A nanobody against a DUF5615 domain protein: residue swaps at a mixed-charge surface

The site poses an awkward chemical problem. Greasy side chains sit among charged ones of both signs, so a binder must cover the hydrophobic spots while matching acids with bases and keeping like charges apart. The target is a DUF5615 domain-containing protein from the Bacteroidota/Chlorobiota group, and the binder is a nanobody of 126 residues. Every structure and binding effect described here was computed; none was measured at the bench.

Target sequence: MKIVADESVDYEIVTSLRKNDYIVLAIDELMKSADDERVLNFALQENSMLITEDKDFGELVYRLKKAHLGIVLIRLSGLDSKSKSEIVIKSFKENFEIMKNSFSVISPNLTRIKK
Starting nanobody: QVQLVESGGGPVEAGGSLRLSCAASGRTSSDLILAWFRQAPGKEREFLSVLYWSVGYTSIADSVKGRFTMSRDPAKITVYLQMNGLKPEDTAVYYCAAGNKYNFDGRGDEDSYADWGQGTQVTVSS

Predicted starting complex, target first:
């Protein structure tokens, strides 16, 4: 399964995931100014889970029960890019299979996963 | 403006293979997005595959997945469509199309592609 990163995701996270053998499709590299619906549809079309740092986007997808293959909301504001990346990598190594088809929130001290 | 020239079409027997080429020239850049479409007689134009030049990522329509593969020559601005297991229903004019990431609404959105080739005919006999 591939990962789609929307425009909100710190590029250091994208780079770190790629270094750890995840296939990451970064919206910034593929299309500009894509709205939330287009990003979600792209993730579905490309058989990918979606990662975002945009709380409103992540929660809207969950609340409206929009189709997805996994949503990962990254809530690490206040941390530097290296720290964010380390936490995200650790969480992905531990939880990747469970994150599929789930709504997940990565916080500094835990990852919460809702089916 | 990007000029696109398709080649490699022609007659082929059912079950056979063809490789189409599309050479791009003119105002090209690493932000180029190149796609293959086809149009069978009396039908609407159909998306087949796209390549995002900046990263080399390809995406392919479900209808031809497993039979068609898109690739590029990184030494030239040229993309290929390898077509295997051809069927009579693959008979169509095959078009190359060019867009860029700054005005791109989706792989199957024809309006996202500003420049189109003249097409190459593929005819699959039974």
């Amino acid at each position: 399964m591939k990962i789609v990163a929307d425009e909100s995701v710190d590029y250091e996270i994208v780079t770190s995931l790629r270094k750890n053998d995840y296939i990451v499709l970064a919206i910034d590299e593929l299309m500009k100014s894509a709205d939330d619906e287009r990003v979600l549809n792209f993730a579905l079309q490309e058989n990918s889970m979606l990662i975002t740092e945009d709380k409103d986007f992540g929660e809207l997808v969950y609340r409206l029960k929009k189709a997805h293959l996994g949503i990962v909301l990254i809530r690490l504001s206040g941390l530097d890019s290296k720290s964010k990346s380390e936490i995200v990598i650790k969480s992905f190594k531990e939880n990747f299979e469970i994150m599929k088809n789930s709504f997940s929130v990565i916080s500094p001290n835990l990852t919460r996963i809702k089916k | 403006q990007v000029q696109l020239v398709e080649s490699g079409g022609g007659p082929v027997e059912a079950g056979g293979s063809l490789r189409l080429s599309c050479a791009a020239s003119g105002r090209t850049s690493s932000d180029l997005i190149l796609a293959w479409f086809r149009q069978a007689p009396g039908k609407e134009r159909e998306f087949l595959s796209v390549l995002y030049w900046s990263v080399g990522y390809t995406s392919i329509a479900d209808s031809v997945k497993g039979r068609f593969t898109m690739s590029r020559d990184p030494a030239k601005i040229t993309v290929y469509l390898q077509m295997n297991g051809l069927k009579p229903e693959d008979t169509a004019v095959y078009y190359c199309a060019a867009g860029n990431k700054y005005n791109f609404d989706g792989r199957g959105d024809e309006d996202s592609y500003a420049d189109w080739g003249q097409g190459t005919q593929v005819t699959v006999s039974s």

Numbering runs sequentially along each chain, not by an antibody scheme. In the starting model, the nanobody reached the target through two loops, CDR2 and CDR3. From CDR2, Tyr52 covered target Leu30, Ser54 hydrogen-bonded to the backbone of target Glu29, and Val55 lay against Glu29. Tyr57 contacted target Lys2, Leu25 and Glu46 and hydrogen-bonded to Glu46, as did Ser59. From CDR3, Lys101 contacted target Leu30 and Lys32 and shared a backbone-to-backbone hydrogen bond with Lys32, though its own charge sat near that lysine's. Tyr102 also covered Lys32, Asp105 formed a salt bridge with target Arg38, and Arg107 paired with Glu46 while resting on Gln45. This was the first incumbent.

Round 1. The swaps were V55N + Y57I, both in CDR2. Once they were introduced, the binder became a much weaker one by prediction, and the incumbent stayed. Val55 had rested on target Glu29, and Tyr57 had contacted Lys2, Leu25 and Glu46. Neither new side chain could be placed reliably. Isoleucine cannot replace tyrosine's hydrogen bond to Glu46, which may have contributed, but the pair was not separated.

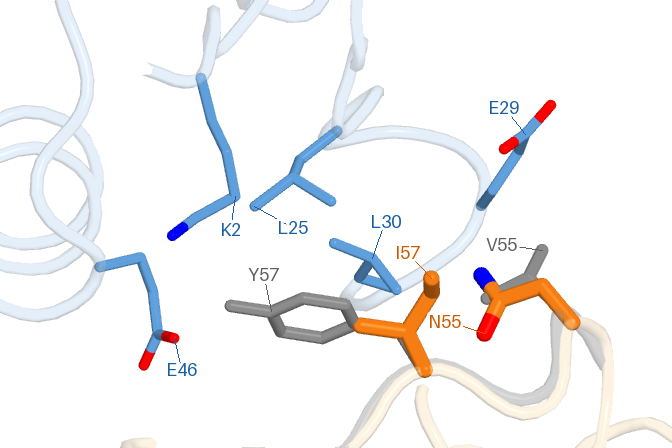
V55N + Y57I laid onto the earlier design's pose, with old side chains in gray, new ones in orange, and target Lys2, Leu25, Glu29, Leu30 and Glu46 in blue. The close-ups each come from a single predicted structure, whose polar contacts are dashed; the description keeps to bonds found in a majority of the models.

Round 2. Next came S59K, also in CDR2. Predicted affinity for the target: greatly worsened, so the swap was dropped. Ser59 had made a hydrogen bond to target Glu46. Lysine's charge should in principle suit that acid, yet the model gave no trustworthy position for it. The far larger side chain may simply have been hard to accommodate where serine had fitted.

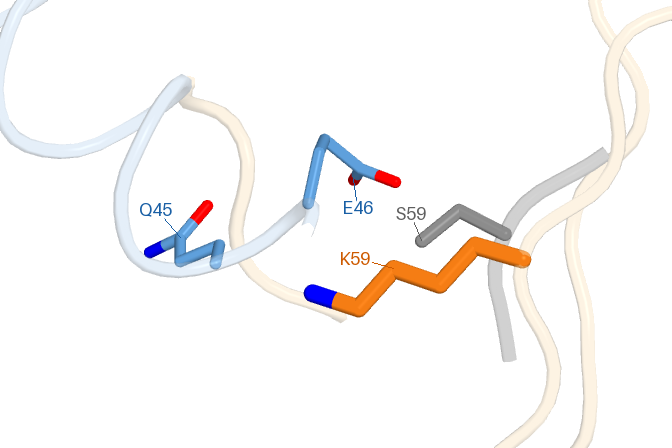
S59K, shown with target Gln45 and Glu46.

Round 3. The swap was V55W in CDR2. Under it, predicted affinity for the target went down sharply, and the incumbent held its place. Val55 had made a modest contact with target Glu29, and the modelled position of Trp55 was too uncertain to show what replaced it. Tryptophan is much bulkier than valine, so crowding is a reasonable inference.

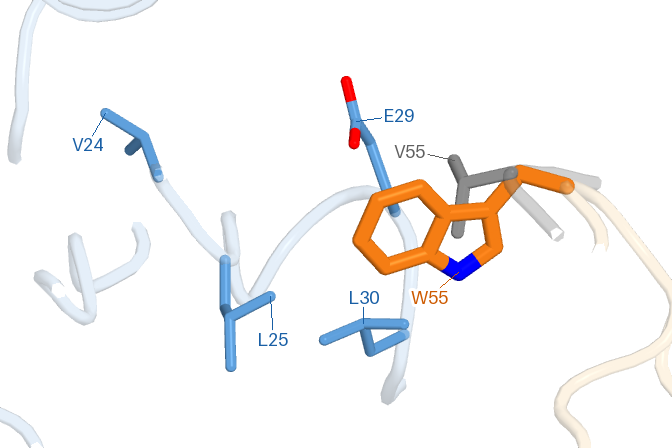
V55W, shown with target Val24, Leu25, Glu29 and Leu30.

Round 4. Attention moved to CDR3 with F104L. Engagement of the target by this variant was predicted to wane severely, and the swap was not kept. Phe104 had made only marginal contact with target Arg38, and Leu104 had no dependable modelled placement. So slight a contact does not explain so large a predicted loss.

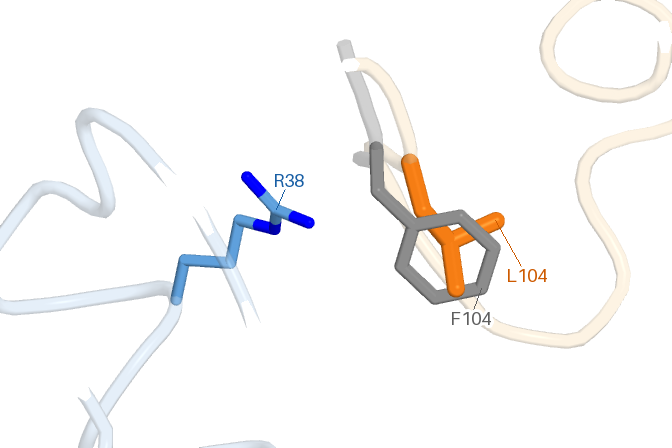
F104L, shown with target Arg38.

Round 5. Y57F returned to CDR2, removing one hydroxyl and leaving the aromatic ring. Binding-wise, the variant was predicted to be badly impaired, and the incumbent stayed. Tyr57 had contacted target Lys2, Leu25 and Glu46, with a hydrogen bond to Glu46. Phenylalanine cannot make that bond, which probably matters beside an acid, although the new ring's own contacts could not be modelled with confidence.

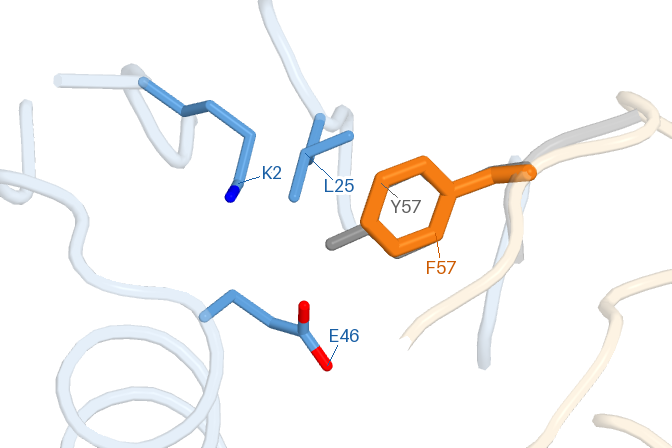
Y57F, shown with target Lys2, Leu25 and Glu46.

Round 6. The swap was Y52H in CDR2. It probably impaired binding, according to the prediction, by a clear but less drastic margin, and it was not carried forward. Tyr52 had covered target Leu30. Histidine is smaller and more polar, so it is likely a poorer partner for leucine; its modelled position was too unsure to confirm this.

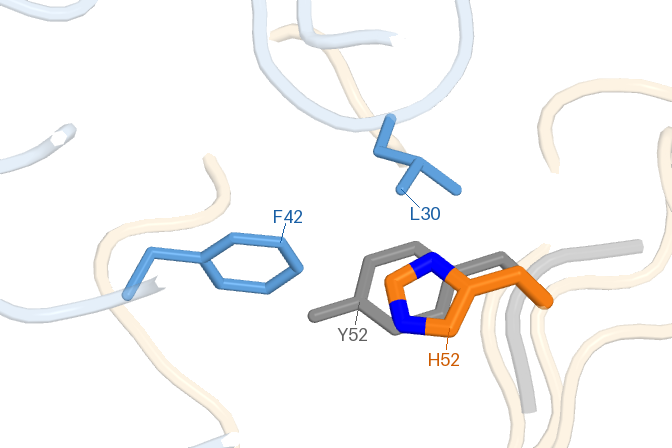
Y52H, shown with target Leu30 and Phe42.

Round 7. Two swaps were made together, S59N in CDR2 and R107N in CDR3. Once S59N + R107N was introduced, the binder became a far weaker one by prediction, and the incumbent remained. Ser59 had hydrogen-bonded to target Glu46, while Arg107 had formed a salt bridge with the same acid and rested on Gln45. Asparagine carries no charge, so the salt bridge could not survive. That may account for part of the loss, but the two effects cannot be divided, and neither asparagine was placed securely.

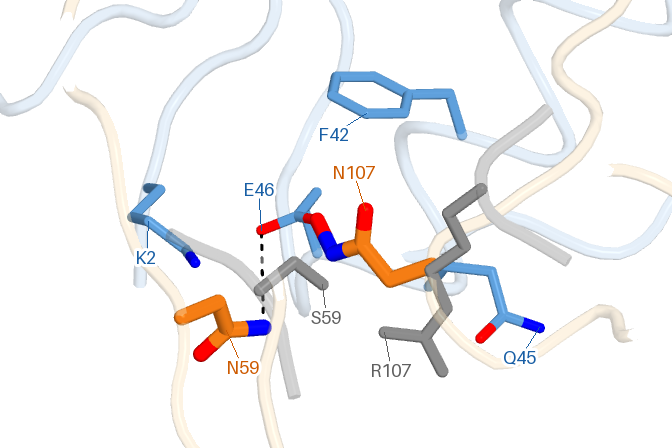
S59N + R107N, shown with target Lys2, Phe42, Gln45 and Glu46.

Round 8. R107P then changed that CDR3 position alone. Predicted affinity for the target: worsened, plainly though not extremely, and the swap was set aside. Arg107 had paired with target Glu46 and lain against Gln45. Proline has no charge to offer the acid, a likely reason for the loss, though the model was unclear about where Pro107 would sit.

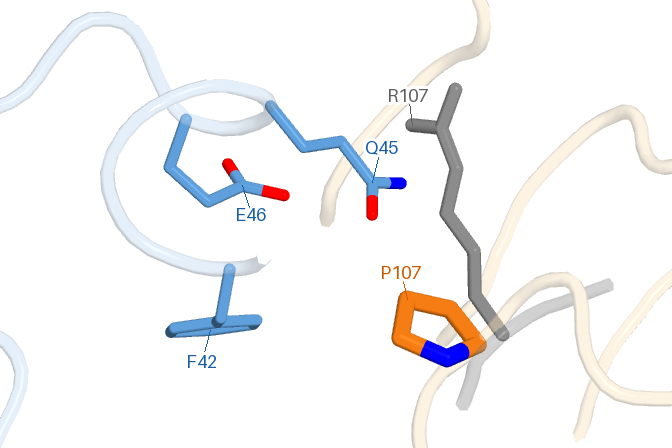
R107P, shown with target Phe42, Gln45 and Glu46.

Round 9. The swap was Y52W in CDR2. Under it, predicted affinity for the target went up, and the variant became the new incumbent. Tyr52 had covered only target Leu30; Trp52 covered Leu30 and Phe42 and hydrogen-bonded to the backbone of Leu30. Its larger aromatic surface probably suits this greasy patch. Elsewhere, binder Phe104 now contacted target Met31, and Lys101 no longer sat close to the like charge of Lys32, while Ser54 lost its hydrogen bond to the Glu29 backbone.

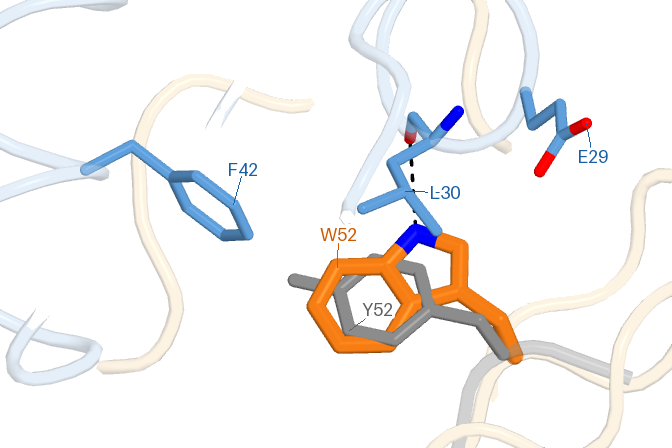
Y52W, shown with target Glu29, Leu30 and Phe42.

Round 10. K101V + R107K changed two CDR3 positions of the new incumbent. Engagement of the target by this variant was predicted to wane severely, and neither swap was kept. Lys101 had contacted target Leu30 and Lys32, with a backbone-to-backbone hydrogen bond to Lys32; Arg107 had held Gln45 and Glu46. Lysine keeps arginine's positive charge, so lost charge at 107 is not the explanation. With both replacements poorly resolved, the cause stays open.

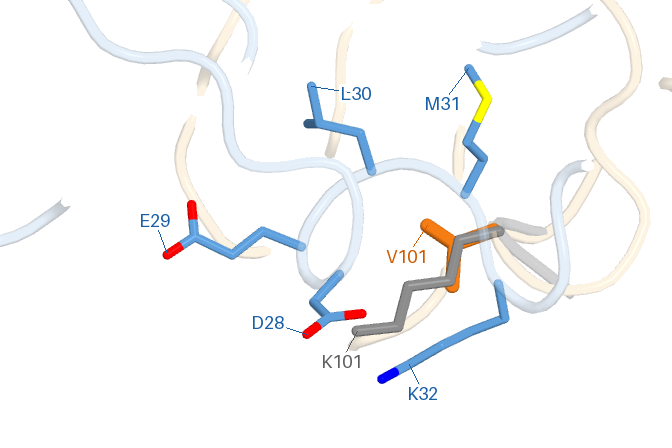
K101V from the K101V + R107K variant, laid onto the earlier design's pose with target Asp28, Glu29, Leu30, Met31 and Lys32.

Round 11. The swap was Y57A in CDR2. Binding-wise, the variant was predicted to be badly impaired, leaving the incumbent in place. In that incumbent, Tyr57 contacted target Leu25 and Glu46 and hydrogen-bonded to Glu46. Alanine has neither the ring nor the hydroxyl, so it probably left both needs unmet. No reliable contacts could be read for it.

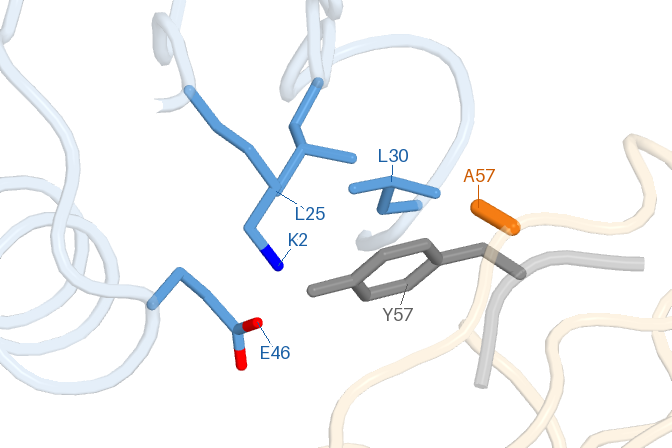
Y57A, shown with target Lys2, Leu25, Leu30 and Glu46.

Round 12. Y57G in CDR2 was joined by Y102L in CDR3. Y57G + Y102L probably impaired binding greatly, by the same kind of prediction, and was discarded. Tyr57 had served target Leu25 and Glu46, while Tyr102 had covered Lys32. Glycine has no side chain with which to replace tyrosine's contacts, a likely contributor. The part played by Leu102 cannot be isolated, and neither residue was modelled clearly.

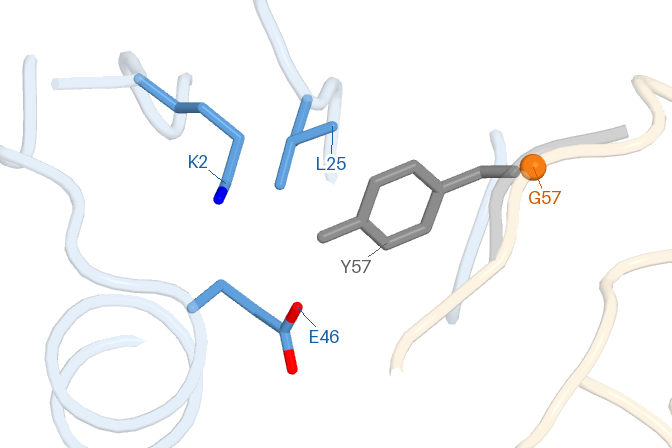
Y57G from the Y57G + Y102L variant, laid onto the earlier design's pose with target Lys2, Leu25 and Glu46.

Round 13. Y57N put a small polar side chain at the same CDR2 position. Once it was introduced, the binder became a much weaker one by prediction, and the incumbent stood. Asparagine can hydrogen-bond, but it lacks the aromatic ring that had covered target Leu25 and Glu46. Polarity alone was probably not enough here, although the position of Asn57 itself remained uncertain.

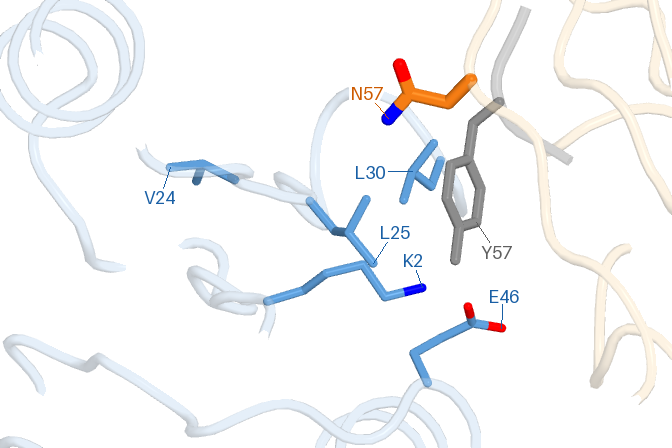
Y57N, shown with target Lys2, Val24, Leu25, Leu30 and Glu46.

Round 14. K101I + D105G altered two CDR3 positions. Predicted affinity for the target: improved, and both swaps were carried forward in a new incumbent. Ile101 kept the contacts of Lys101 with target Leu30 and Lys32, including the backbone-to-backbone hydrogen bond to Lys32. Gly105 gave up the salt bridge to target Arg38 and retained only a slight touch. Removing a positive charge from a site beside Lys32 may have helped, but the two swaps were never tested apart.

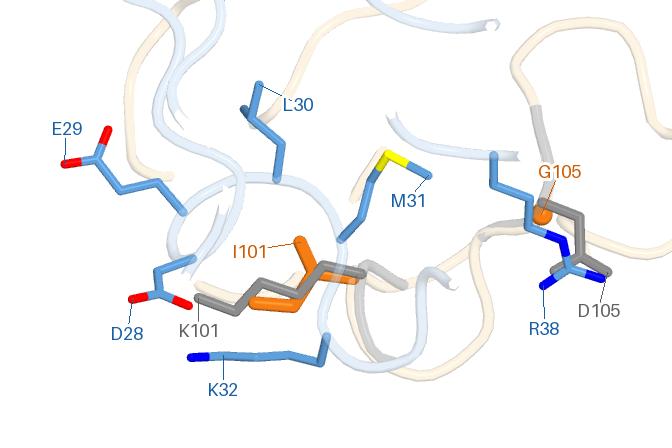
K101I + D105G, shown with target Asp28, Glu29, Leu30, Met31, Lys32 and Arg38.

Round 15. The swap was S59D in CDR2. Under it, predicted affinity for the target went down steeply, and the incumbent was retained. Ser59 had hydrogen-bonded to target Glu46. Aspartate brings a negative charge towards that acid, so repulsion is a plausible cause, though the model did not settle where Asp59 would lie.

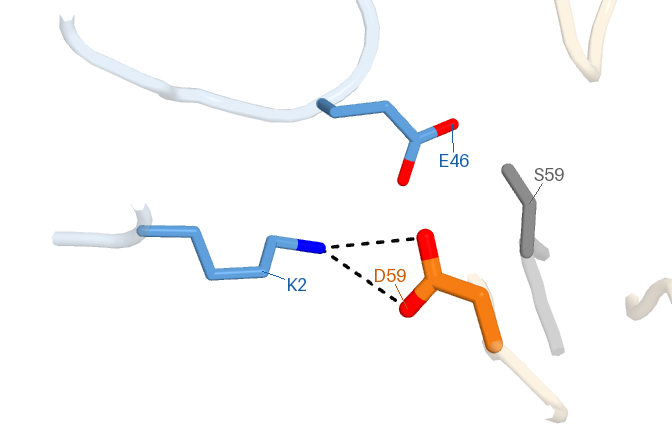
S59D, shown with target Lys2 and Glu46.

Round 16. I101F enlarged the CDR3 side chain brought in by round 14. Engagement of the target by this variant was predicted to wane severely, and isoleucine was kept. Yet Phe101 held the contacts with target Leu30 and Lys32 and the backbone-to-backbone hydrogen bond, and added Met31. Nearby, Tyr57 exchanged its packing against Lys2 for a hydrogen bond to it. These contacts do not explain the large predicted drop.

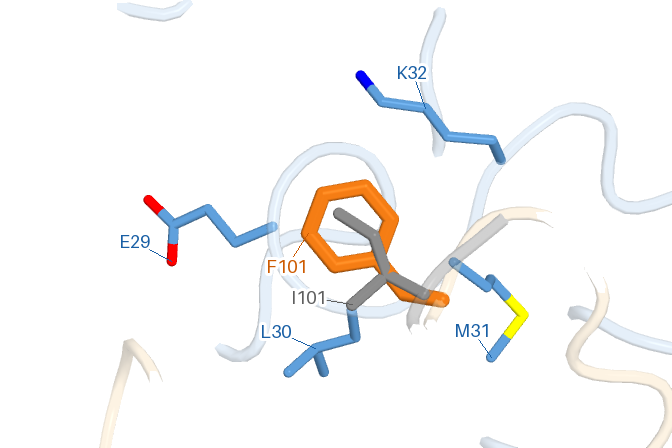
I101F, shown with target Glu29, Leu30, Met31 and Lys32.

The best design overall was therefore the round 14 incumbent, carrying Y52W + K101I + D105G. It was predicted to bind far better than the starting nanobody, with moderate confidence in its modelled interface.

Final nanobody: QVQLVESGGGPVEAGGSLRLSCAASGRTSSDLILAWFRQAPGKEREFLSVLWWSVGYTSIADSVKGRFTMSRDPAKITVYLQMNGLKPEDTAVYYCAAGNIYNFGGRGDEDSYADWGQGTQVTVSS

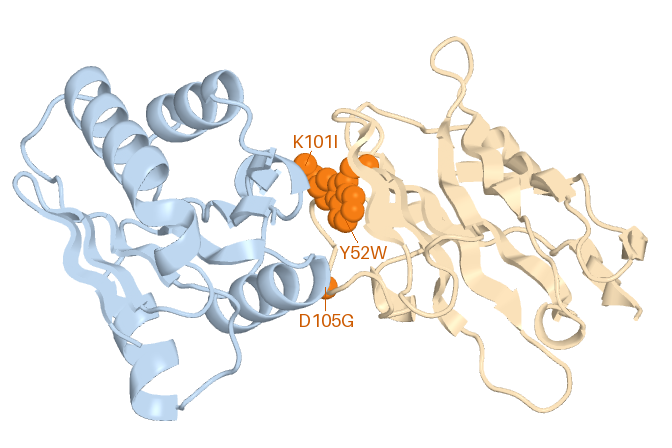
The whole final complex, with the target in pale blue, the binder in pale orange, and the side chains that differ from the start as orange spheres.

What this target wants from a binder, as far as the predictions show, is a broad aromatic anchor on its greasy patch and careful polar matching around Glu46. At position 52, they favor tryptophan over tyrosine, and tyrosine over histidine, for covering Leu30 and Phe42. At 57 they favor tyrosine, which combines a ring with a hydrogen bond to Glu46: phenylalanine, alanine and asparagine each fell far short alone, and isoleucine and glycine did so in pairs.

Position 59 favors small, neutral serine; lysine and aspartate both fared much worse, and asparagine did so alongside a second swap. Position 107 favors arginine, facing Glu46 and Gln45. Proline weakened predicted binding there, while asparagine and lysine were tried only in losing pairs. Position 55 favors valine over tryptophan, with asparagine tested only in a pair.

At 101, isoleucine is favored over phenylalanine. Its advantage over lysine is less certain because it arrived with D105G, a pairing which also suggests that the salt bridge to Arg38 can be given up. Phe104 is better kept than exchanged for leucine, for reasons the contacts leave unclear, and Tyr102 on Lys32 was never tested alone. The predictions advise against extra bulk at 55 or 101, a negative charge at 59, and loss of either the ring or the hydroxyl at 57.